Client: A phenylalanine juts from a helix of my target, a copper-binding protein from Rhodobacterales, and my 78-residue helical minibinder is modelled around it.

The target is: MTISTRRQFLQLATGLLAAPALIRSAHAAGHVRLPVTIQNFAFAPADVELGAGDFVVFTNADGAPHTATANDGFFDSGRLNQGDSFEVRMTDAGEFTYFCQFHPNMTGVIRVT

The starting binder is: SLVDIYRGIIGAIRREVSKKGEPKLMKLLDELTAIYVNIDETDHKIEKKGEPDKKLLKELDKFFDLFEKKAIEIIKLL

Predicted starting complex, target first:
Amino acid sequence: MTISTRRQFLQLATGLLAAPALIRSAHAAGHVRLPVTIQNFAFAPADVELGAGDFVVFTNADGAPHTATANDGFFDSGRLNQGDSFEVRMTDAGEFTYFCQFHPNMTGVIRVT
Amino acid sequence: SLVDIYRGIIGAIRREVSKKGEPKLMKLLDELTAIYVNIDETDHKIEKKGEPDKKLLKELDKFFDLFEKKAIEIIKLL
């Protein structure tokens, strides 16, 4: 039964996610909210630096859909249609490379100190 | 939604594959990503049409099955 198999898959996959790192957007007074515009099939600016606790705000200005998806799974905007925005708080120091799942050659990096 | 759940699942798989850094796993993840893109695009077509379409629903179910098979393959290698 197709429905039963899908439920079994979701049950197994949910066990894999037993400790999900939910990256929630939160407004925190006094922290920087750095805009990154998605336009012309590019992230602008593509290479950004910010402090731990600051936010990156992605906005899609293209007519085509895009995502901002971290290579290491730290964040994923999901589908951003034209005008959609996605905010992520960068809580950990490090270097976070990311790409668009629809257009994998669209890449960027967030450097957190 | 079911698409959001699958997005969460590929995110978790991406985290684990990233830790291993093995070319074989990275290639399988690329294949899984391509299937996920098909899921998102087909779901979007259904949403945009605004009414049930048996052909699109059947196509979406096919991509879910492909995603599930590929995801299980990757998870077994982690």

How do they meet?

Consultant: Every structure and outcome here is computed, and none has been tested at the bench. That phenylalanine, target Phe9, lies among binder Tyr6, Ile9, Phe67, Glu68, Ala71 and Ile72. Nearby, acidic residues on binder helix 3 pair with target Arg6. Binder helices 1 and 2 meet target loops bearing Asp72, Asp76, Arg79, Gln101 and Phe102.

Client: Binder Arg7 hydrogen-bonds to the backbone of target Asp76 and rests against Gly78. What about Arg7 to Lys?

Consultant: It comes out far behind the starting design in the prediction, with no reliable placement on the target. Lysine keeps the charge, so arginine's reach and flat guanidinium group probably matter.

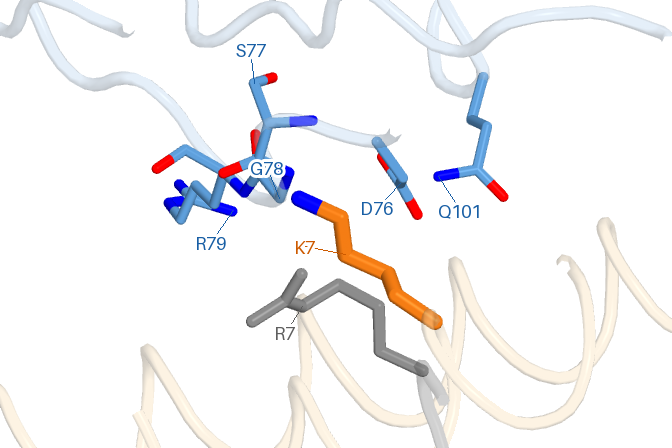
Binder Arg7 to Lys, overlaid on the earlier pose, with the old side chain gray, the new one orange, and target residues including Asp76 and Gly78 blue. Throughout, dashed lines are the polar contacts of just the one model drawn; a bond that most other predictions lack is treated as absent in the text.

Client: Binder His44 hydrogen-bonds to target Arg79, and binder Asp65 forms a salt bridge with target Arg6. How do His44 to Val and Asp65 to Ala fare together?

Consultant: The pair comes out behind. Val44 still touches target Arg79 but cannot hydrogen-bond through its side chain, and Ala65 has no lasting contact. Either lost polar link could be responsible.

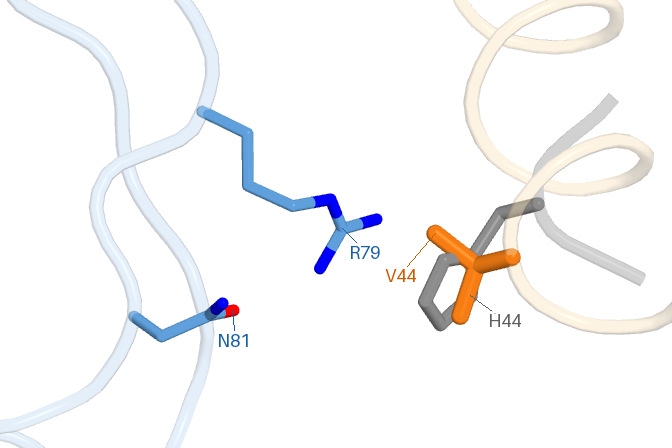
Binder His44 to Val, beside target Arg79 and Asn81.

Client: On helix 1, binder Ile9 sits against target Phe9 and Ala13. What does Ile9 to Val do?

Consultant: The prediction puts it far behind, and finds no convincing docked arrangement. Valine is only one carbon smaller, which suggests this hydrophobic patch needs to be filled closely.

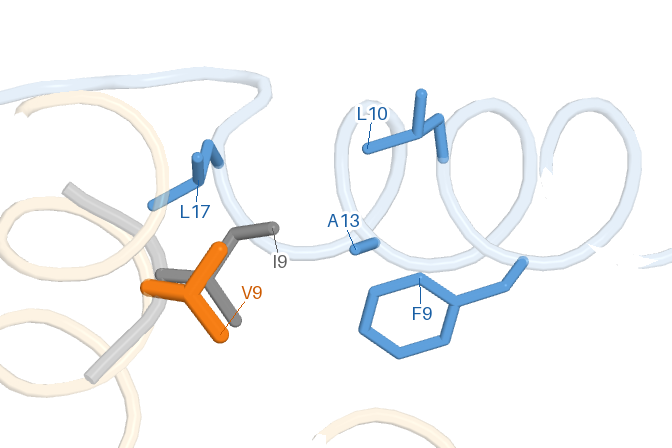
Binder Ile9 to Val, overlaid on the earlier pose near target Phe9, Ala13 and Leu17.

Client: Take Glu41 to Pro with Phe64 to Leu. Binder Glu41 pairs with target Arg79, while binder Phe64 only grazes target Arg6.

Consultant: This variant falls behind the starting design. Leu64 settles against target Arg6, but Pro41 gives up the salt bridge. Proline may also distort helix 2, though the two changes cannot be judged separately.

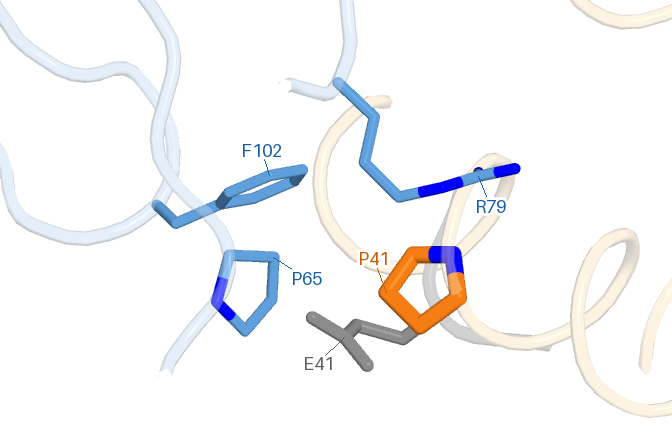
Binder Glu41 to Pro, with target Pro65, Arg79 and Phe102.

Client: And Lys54 to Glu with Ile72 to Val, both on helix 3? Binder Lys54 has no regular partner, and Ile72 touches target Phe9.

Consultant: That comes out ahead in the prediction and becomes the current lead, with both changes carried forward. Val72 contacts target Gln8 and Leu12 as well as Phe9, and binder Lys76 gains a hydrogen bond to Gln8. The smaller side chain may let the helices nestle together, but Glu54 could contribute through overall charge.

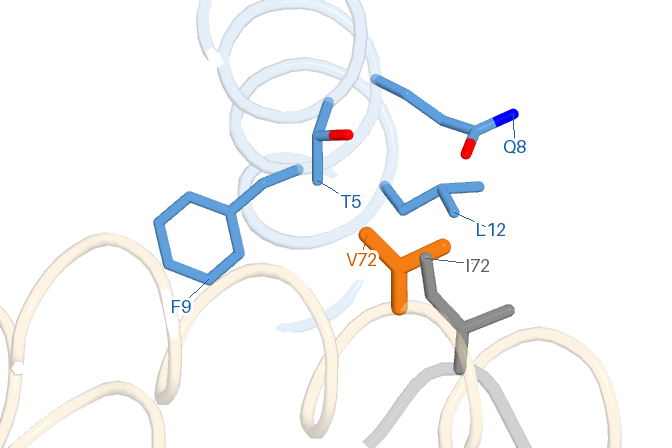
Binder Ile72 to Val, among target Gln8, Phe9 and Leu12.

Client: Binder Val37, on helix 2, leans on target Gln101 and Phe102. How about Val37 to Ile?

Consultant: It lands behind the current lead. Ile37 keeps both partners, and binder Glu41 even picks up target Phe102, so the contacts do not explain the setback.

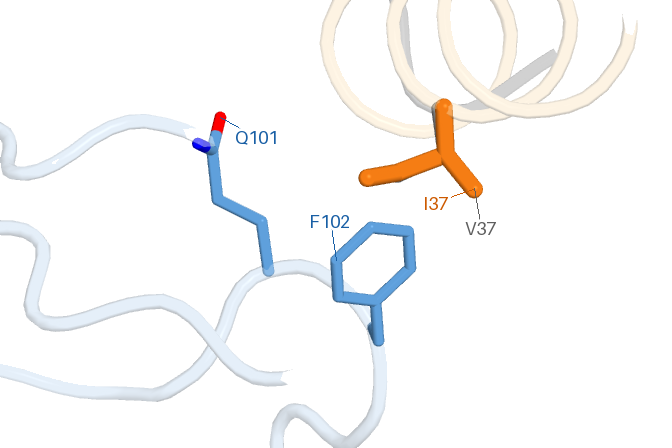
Binder Val37 to Ile, against target Gln101 and Phe102.

Client: Binder Gly11, on helix 1, hardly reaches target Gly73. What happens with Gly11 to Asn?

Consultant: The variant comes out ahead, so Asn11 joins the current lead. It hydrogen-bonds to target Asp76 and lies against it, although binder Arg14 leaves target Phe99. The amide plausibly supplies a donor for that carboxylate, and replacing glycine may also steady the helix.

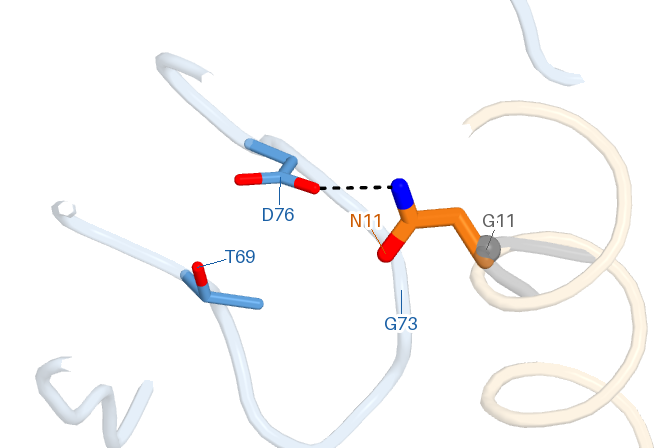
Binder Gly11 to Asn, near target Thr69, Gly73 and Asp76.

Client: Binder Lys76 has that hydrogen bond to target Gln8. What of Lys76 to Arg?

Consultant: The two finish about level, and lysine stays. Arg76 makes the same bond, so either donor seems adequate. Contacts from binder Lys69 to target Met1 and binder Val72 to target Gln8 disappear at no evident cost.

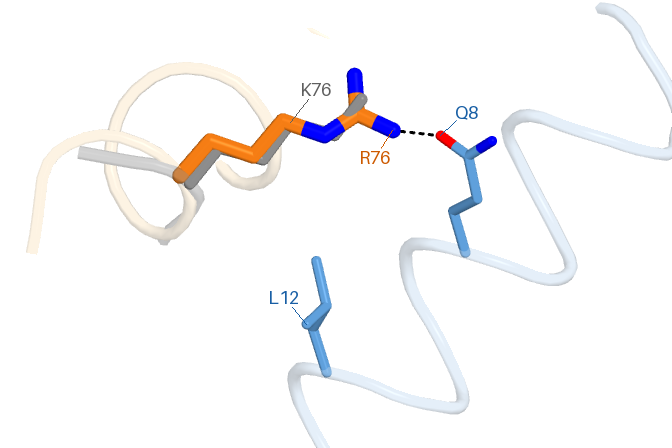
Binder Lys76 to Arg, beside target Gln8 and Leu12.

Client: Back at binder Asn11, bonded to target Asp76, what does Asn11 to Gln give?

Consultant: A variant far behind in the prediction. Gln11 bonds to the backbone of target Gly73 instead. Helix 3 loses its contacts with target Gln8 while gaining some with Arg6. The extra methylene probably carries the amide past the spot where it meets Asp76.

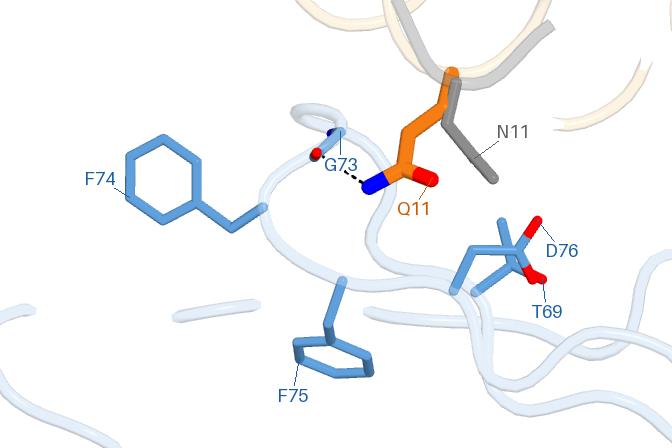
Binder Asn11 to Gln, with target Gly73 and Asp76.

Client: Suppose His44 to Trp comes with Glu68 to Gln. Binder His44 bonds to target Arg79, and binder Glu68 touches target Phe9 and pairs with Arg6.

Consultant: Together they come out far behind. Trp44 lies against target Arg79 and Asn81 without the hydrogen bond, Gln68 has no stable partner, and binder Asp65 also loses its bridge to target Arg6. Weaker charge pairing there is a likely cause, but the bulky tryptophan may share the blame.

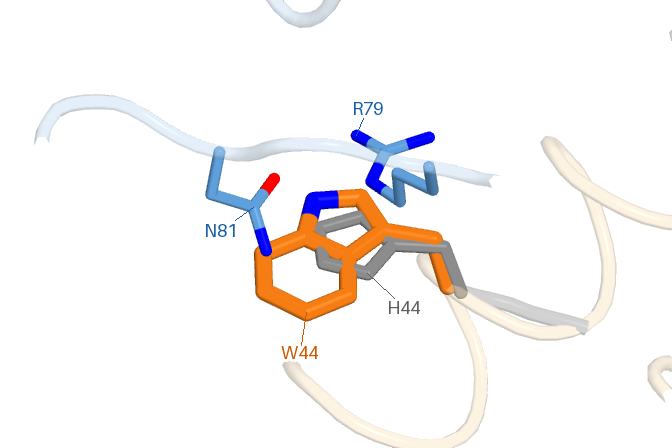
Binder His44 to Trp, next to target Arg79 and Asn81.

Client: Binder Ile13 merely brushes target Leu16. How does Ile13 to Gln fare?

Consultant: It drops far behind, and the complex can no longer be modelled with confidence. With so little target contact, Ile13 may mainly support the binder's own hydrophobic core, where a polar amide would fit poorly.

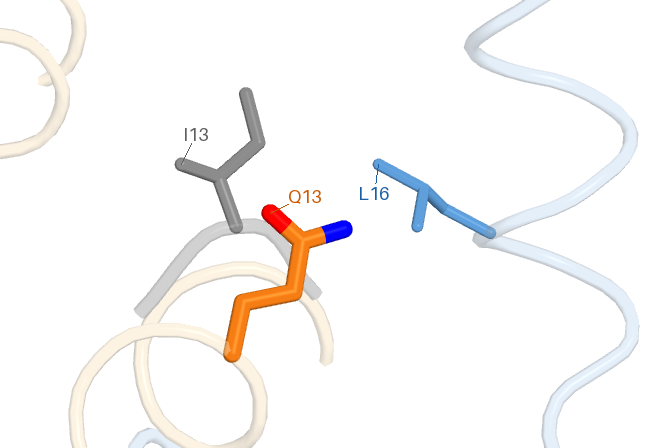
Binder Ile13 to Gln, overlaid on the earlier pose by target Leu16.

Client: What about Val37 to Leu, at the binder position touching target Gln101 and Phe102?

Consultant: Leucine comes out behind. It keeps both contacts, but binder Thr33 and Tyr36 lose target Gln101, and binder Arg7 loses its bond to the target Asp76 backbone. Since isoleucine also trails, the space probably suits nothing larger than valine.

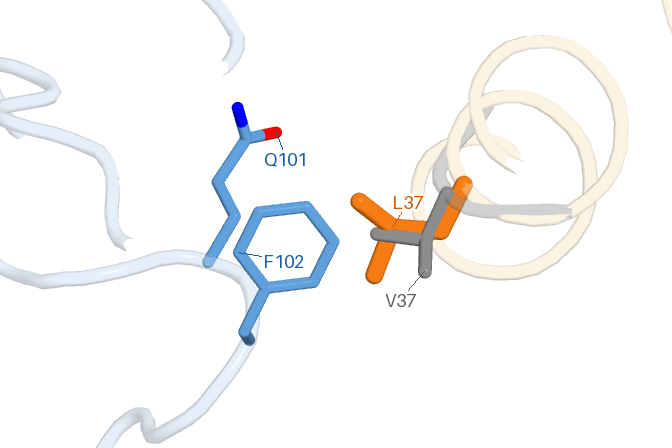
Binder Val37 to Leu, against target Gln101 and Phe102.

Client: Binder Arg14 touches target Thr69 and hydrogen-bonds to Gln101, while binder Phe67 meets target Phe9. What follows from Arg14 to Ala plus Phe67 to Tyr?

Consultant: The prediction leaves that far behind. Ala14 only skims the target loop from Asn71 to Gly73, and binder Tyr36 loses target Gln101. Tyr67 still meets target Phe9. Removing the long arginine looks the likelier cause, though an added hydroxyl in a hydrophobic cluster could hurt too.

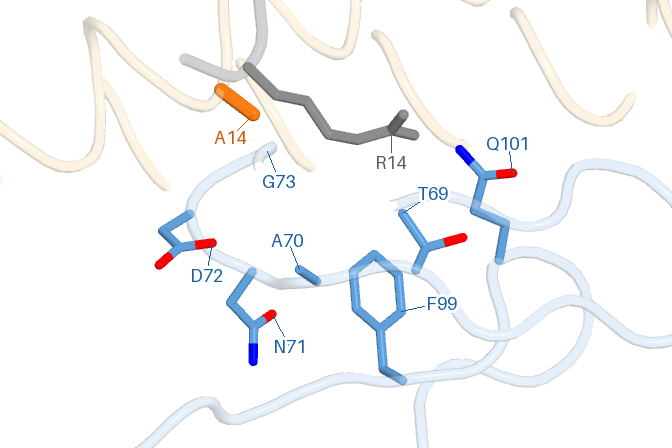
Binder Arg14 to Ala, with target Thr69, Asn71, Gly73 and Gln101.

Client: Consider Ile9 to Trp with Ser18 to Asp. In the current lead, binder Ile9 contacts target Phe9, Ala13 and Leu17, and binder Ser18 touches target Asp72.

Consultant: This one ends up far behind, without a trustworthy binding position. Tryptophan may overfill the hydrophobic patch, and aspartate may be repelled by target Asp72. Either could suffice.

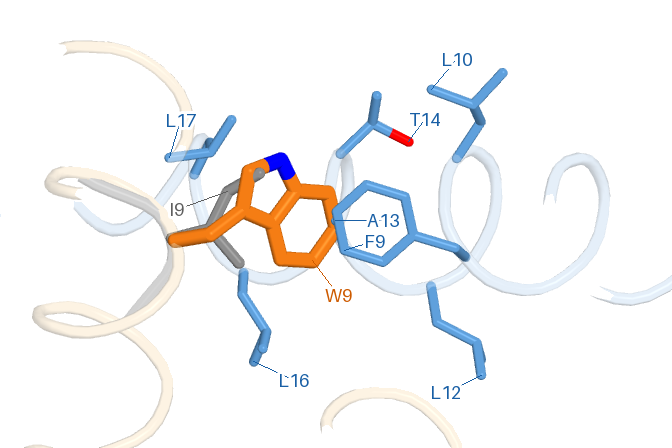
Binder Ile9 to Trp, overlaid on the earlier pose among target Phe9, Ala13 and Leu17.

Client: On helix 2, binder Tyr36 rests on target Gln101, and binder Asp40 pairs with target Arg79 and touches Phe102. What about Tyr36 to Trp and Asp40 to Ala?

Consultant: They come out far behind, and where the binder would sit is uncertain. Alanine cannot form the salt bridge and tryptophan may crowd target Gln101, but this variant cannot tell those effects apart.

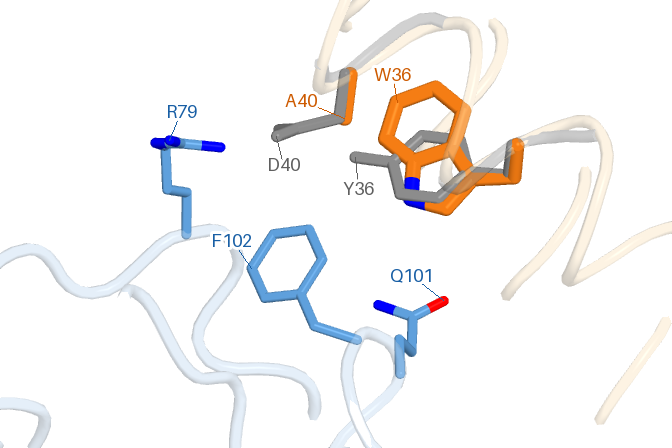
Binder Tyr36 to Trp and Asp40 to Ala, overlaid on the earlier pose with target Arg79, Gln101 and Phe102.

Client: Binder Phe67 lies against target Phe9. How does Phe67 to Leu do alone?

Consultant: It comes out behind in the prediction. Leu67 makes no persistent target contact, which suggests that hydrophobicity alone is insufficient and the ring is needed to reach Phe9.

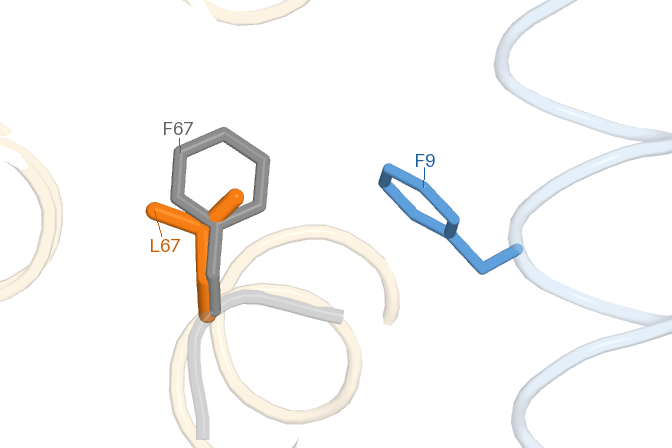
Binder Phe67 to Leu, beside target Phe9.

Client: And Tyr36 to Asn, replacing the binder ring that rests on target Gln101?

Consultant: That finishes behind the current lead. Asn36 hydrogen-bonds to Gln101, while binder Lys76 loses its bond to target Gln8. The new bond apparently does not make up for the ring's broad packing surface.

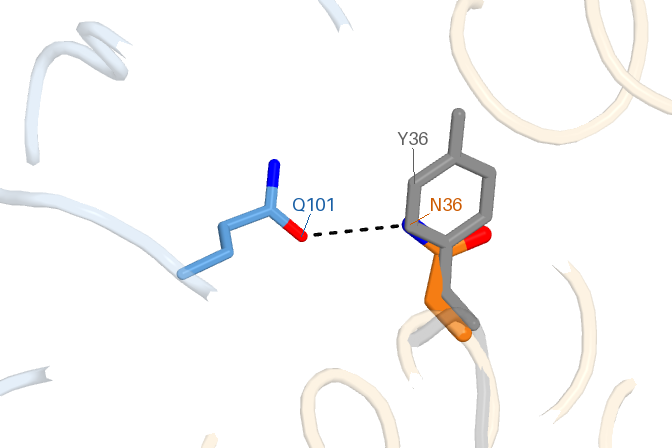
Binder Tyr36 to Asn, next to target Gln101.

Client: What does Asp40 to Trp do to the binder, given that Asp40 bridges to target Arg79 and touches Phe102?

Consultant: It sends the design far behind, with no dependable model of the complex. This single change points to position 40 itself, probably through lost charge, added bulk or both.

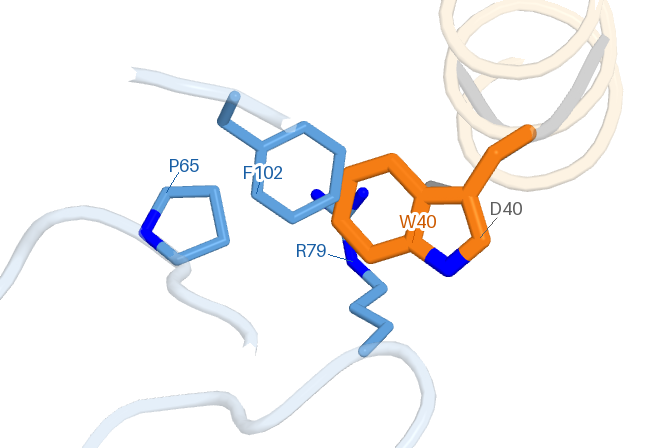
Binder Asp40 to Trp, overlaid on the earlier pose near target Pro65, Arg79 and Phe102.

Client: Binder Ser18, on helix 1, touches target Asp72. How about Ser18 to Phe?

Consultant: It comes out ahead in the prediction and becomes the current lead. Phe18 covers target Asn71 as well as Asp72. Elsewhere, binder Tyr6 reaches target Leu10 and binder Asp61 gains a salt bridge and backbone hydrogen bond with target Arg6, while a few contacts lapse, including binder Val72 with target Gln8. The ring probably offers the loop a broad, uncharged surface, and may shift how the whole binder sits.

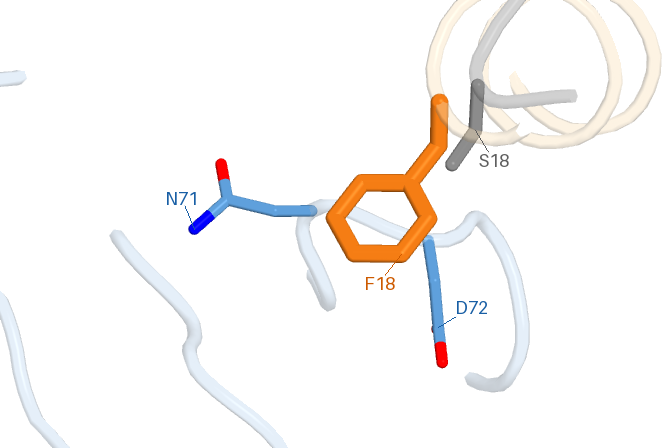
Binder Ser18 to Phe, with target Asn71 and Asp72.

Client: Which design is best overall?

Consultant: The one combining Gly11 to Asn, Ser18 to Phe, Lys54 to Glu and Ile72 to Val. It comes out far ahead of the start, with a confidently predicted interface.

Its sequence is: SLVDIYRGIINAIRREVFKKGEPKLMKLLDELTAIYVNIDETDHKIEKKGEPDEKLLKELDKFFDLFEKKAVEIIKLL

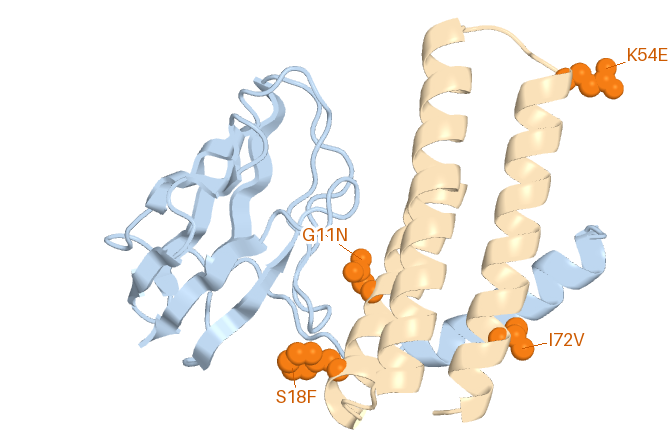
The whole final complex, with the target pale blue, the binder pale orange, and side chains that differ from the start as orange spheres.

Client: So what does this target want from a binder?

Consultant: Around target Phe9, the predictions favor closely fitted hydrophobic side chains: isoleucine at binder position 9 and phenylalanine at 67, with Ile13 probably supporting the fold. Binder Val72 fits there too, although its gain is seen only alongside Glu54. Acidic residues at binder positions 61, 65 and 68 pair with target Arg6.

Along the target loops, they favor hydrogen-bond donors of a particular length on helix 1: binder Arg7 for the backbone of target Asp76, binder Asn11 for that same aspartate, and probably binder Arg14 for target Gln101. A phenyl ring at binder position 18 suits target Asn71 and Asp72. On helix 2, binder Tyr36 and the compact Val37 fit against target Gln101, while binder Asp40 pairs with target Arg79.

The predictions argue against stripping the acids that face the target's arginines, enlarging binder position 37, trading the rings at 36 and 67 for smaller side chains, or making position 13 polar. Conservative changes deserve caution as well, since lysine at binder position 7, valine at 9 and glutamine at 11 each come out far behind.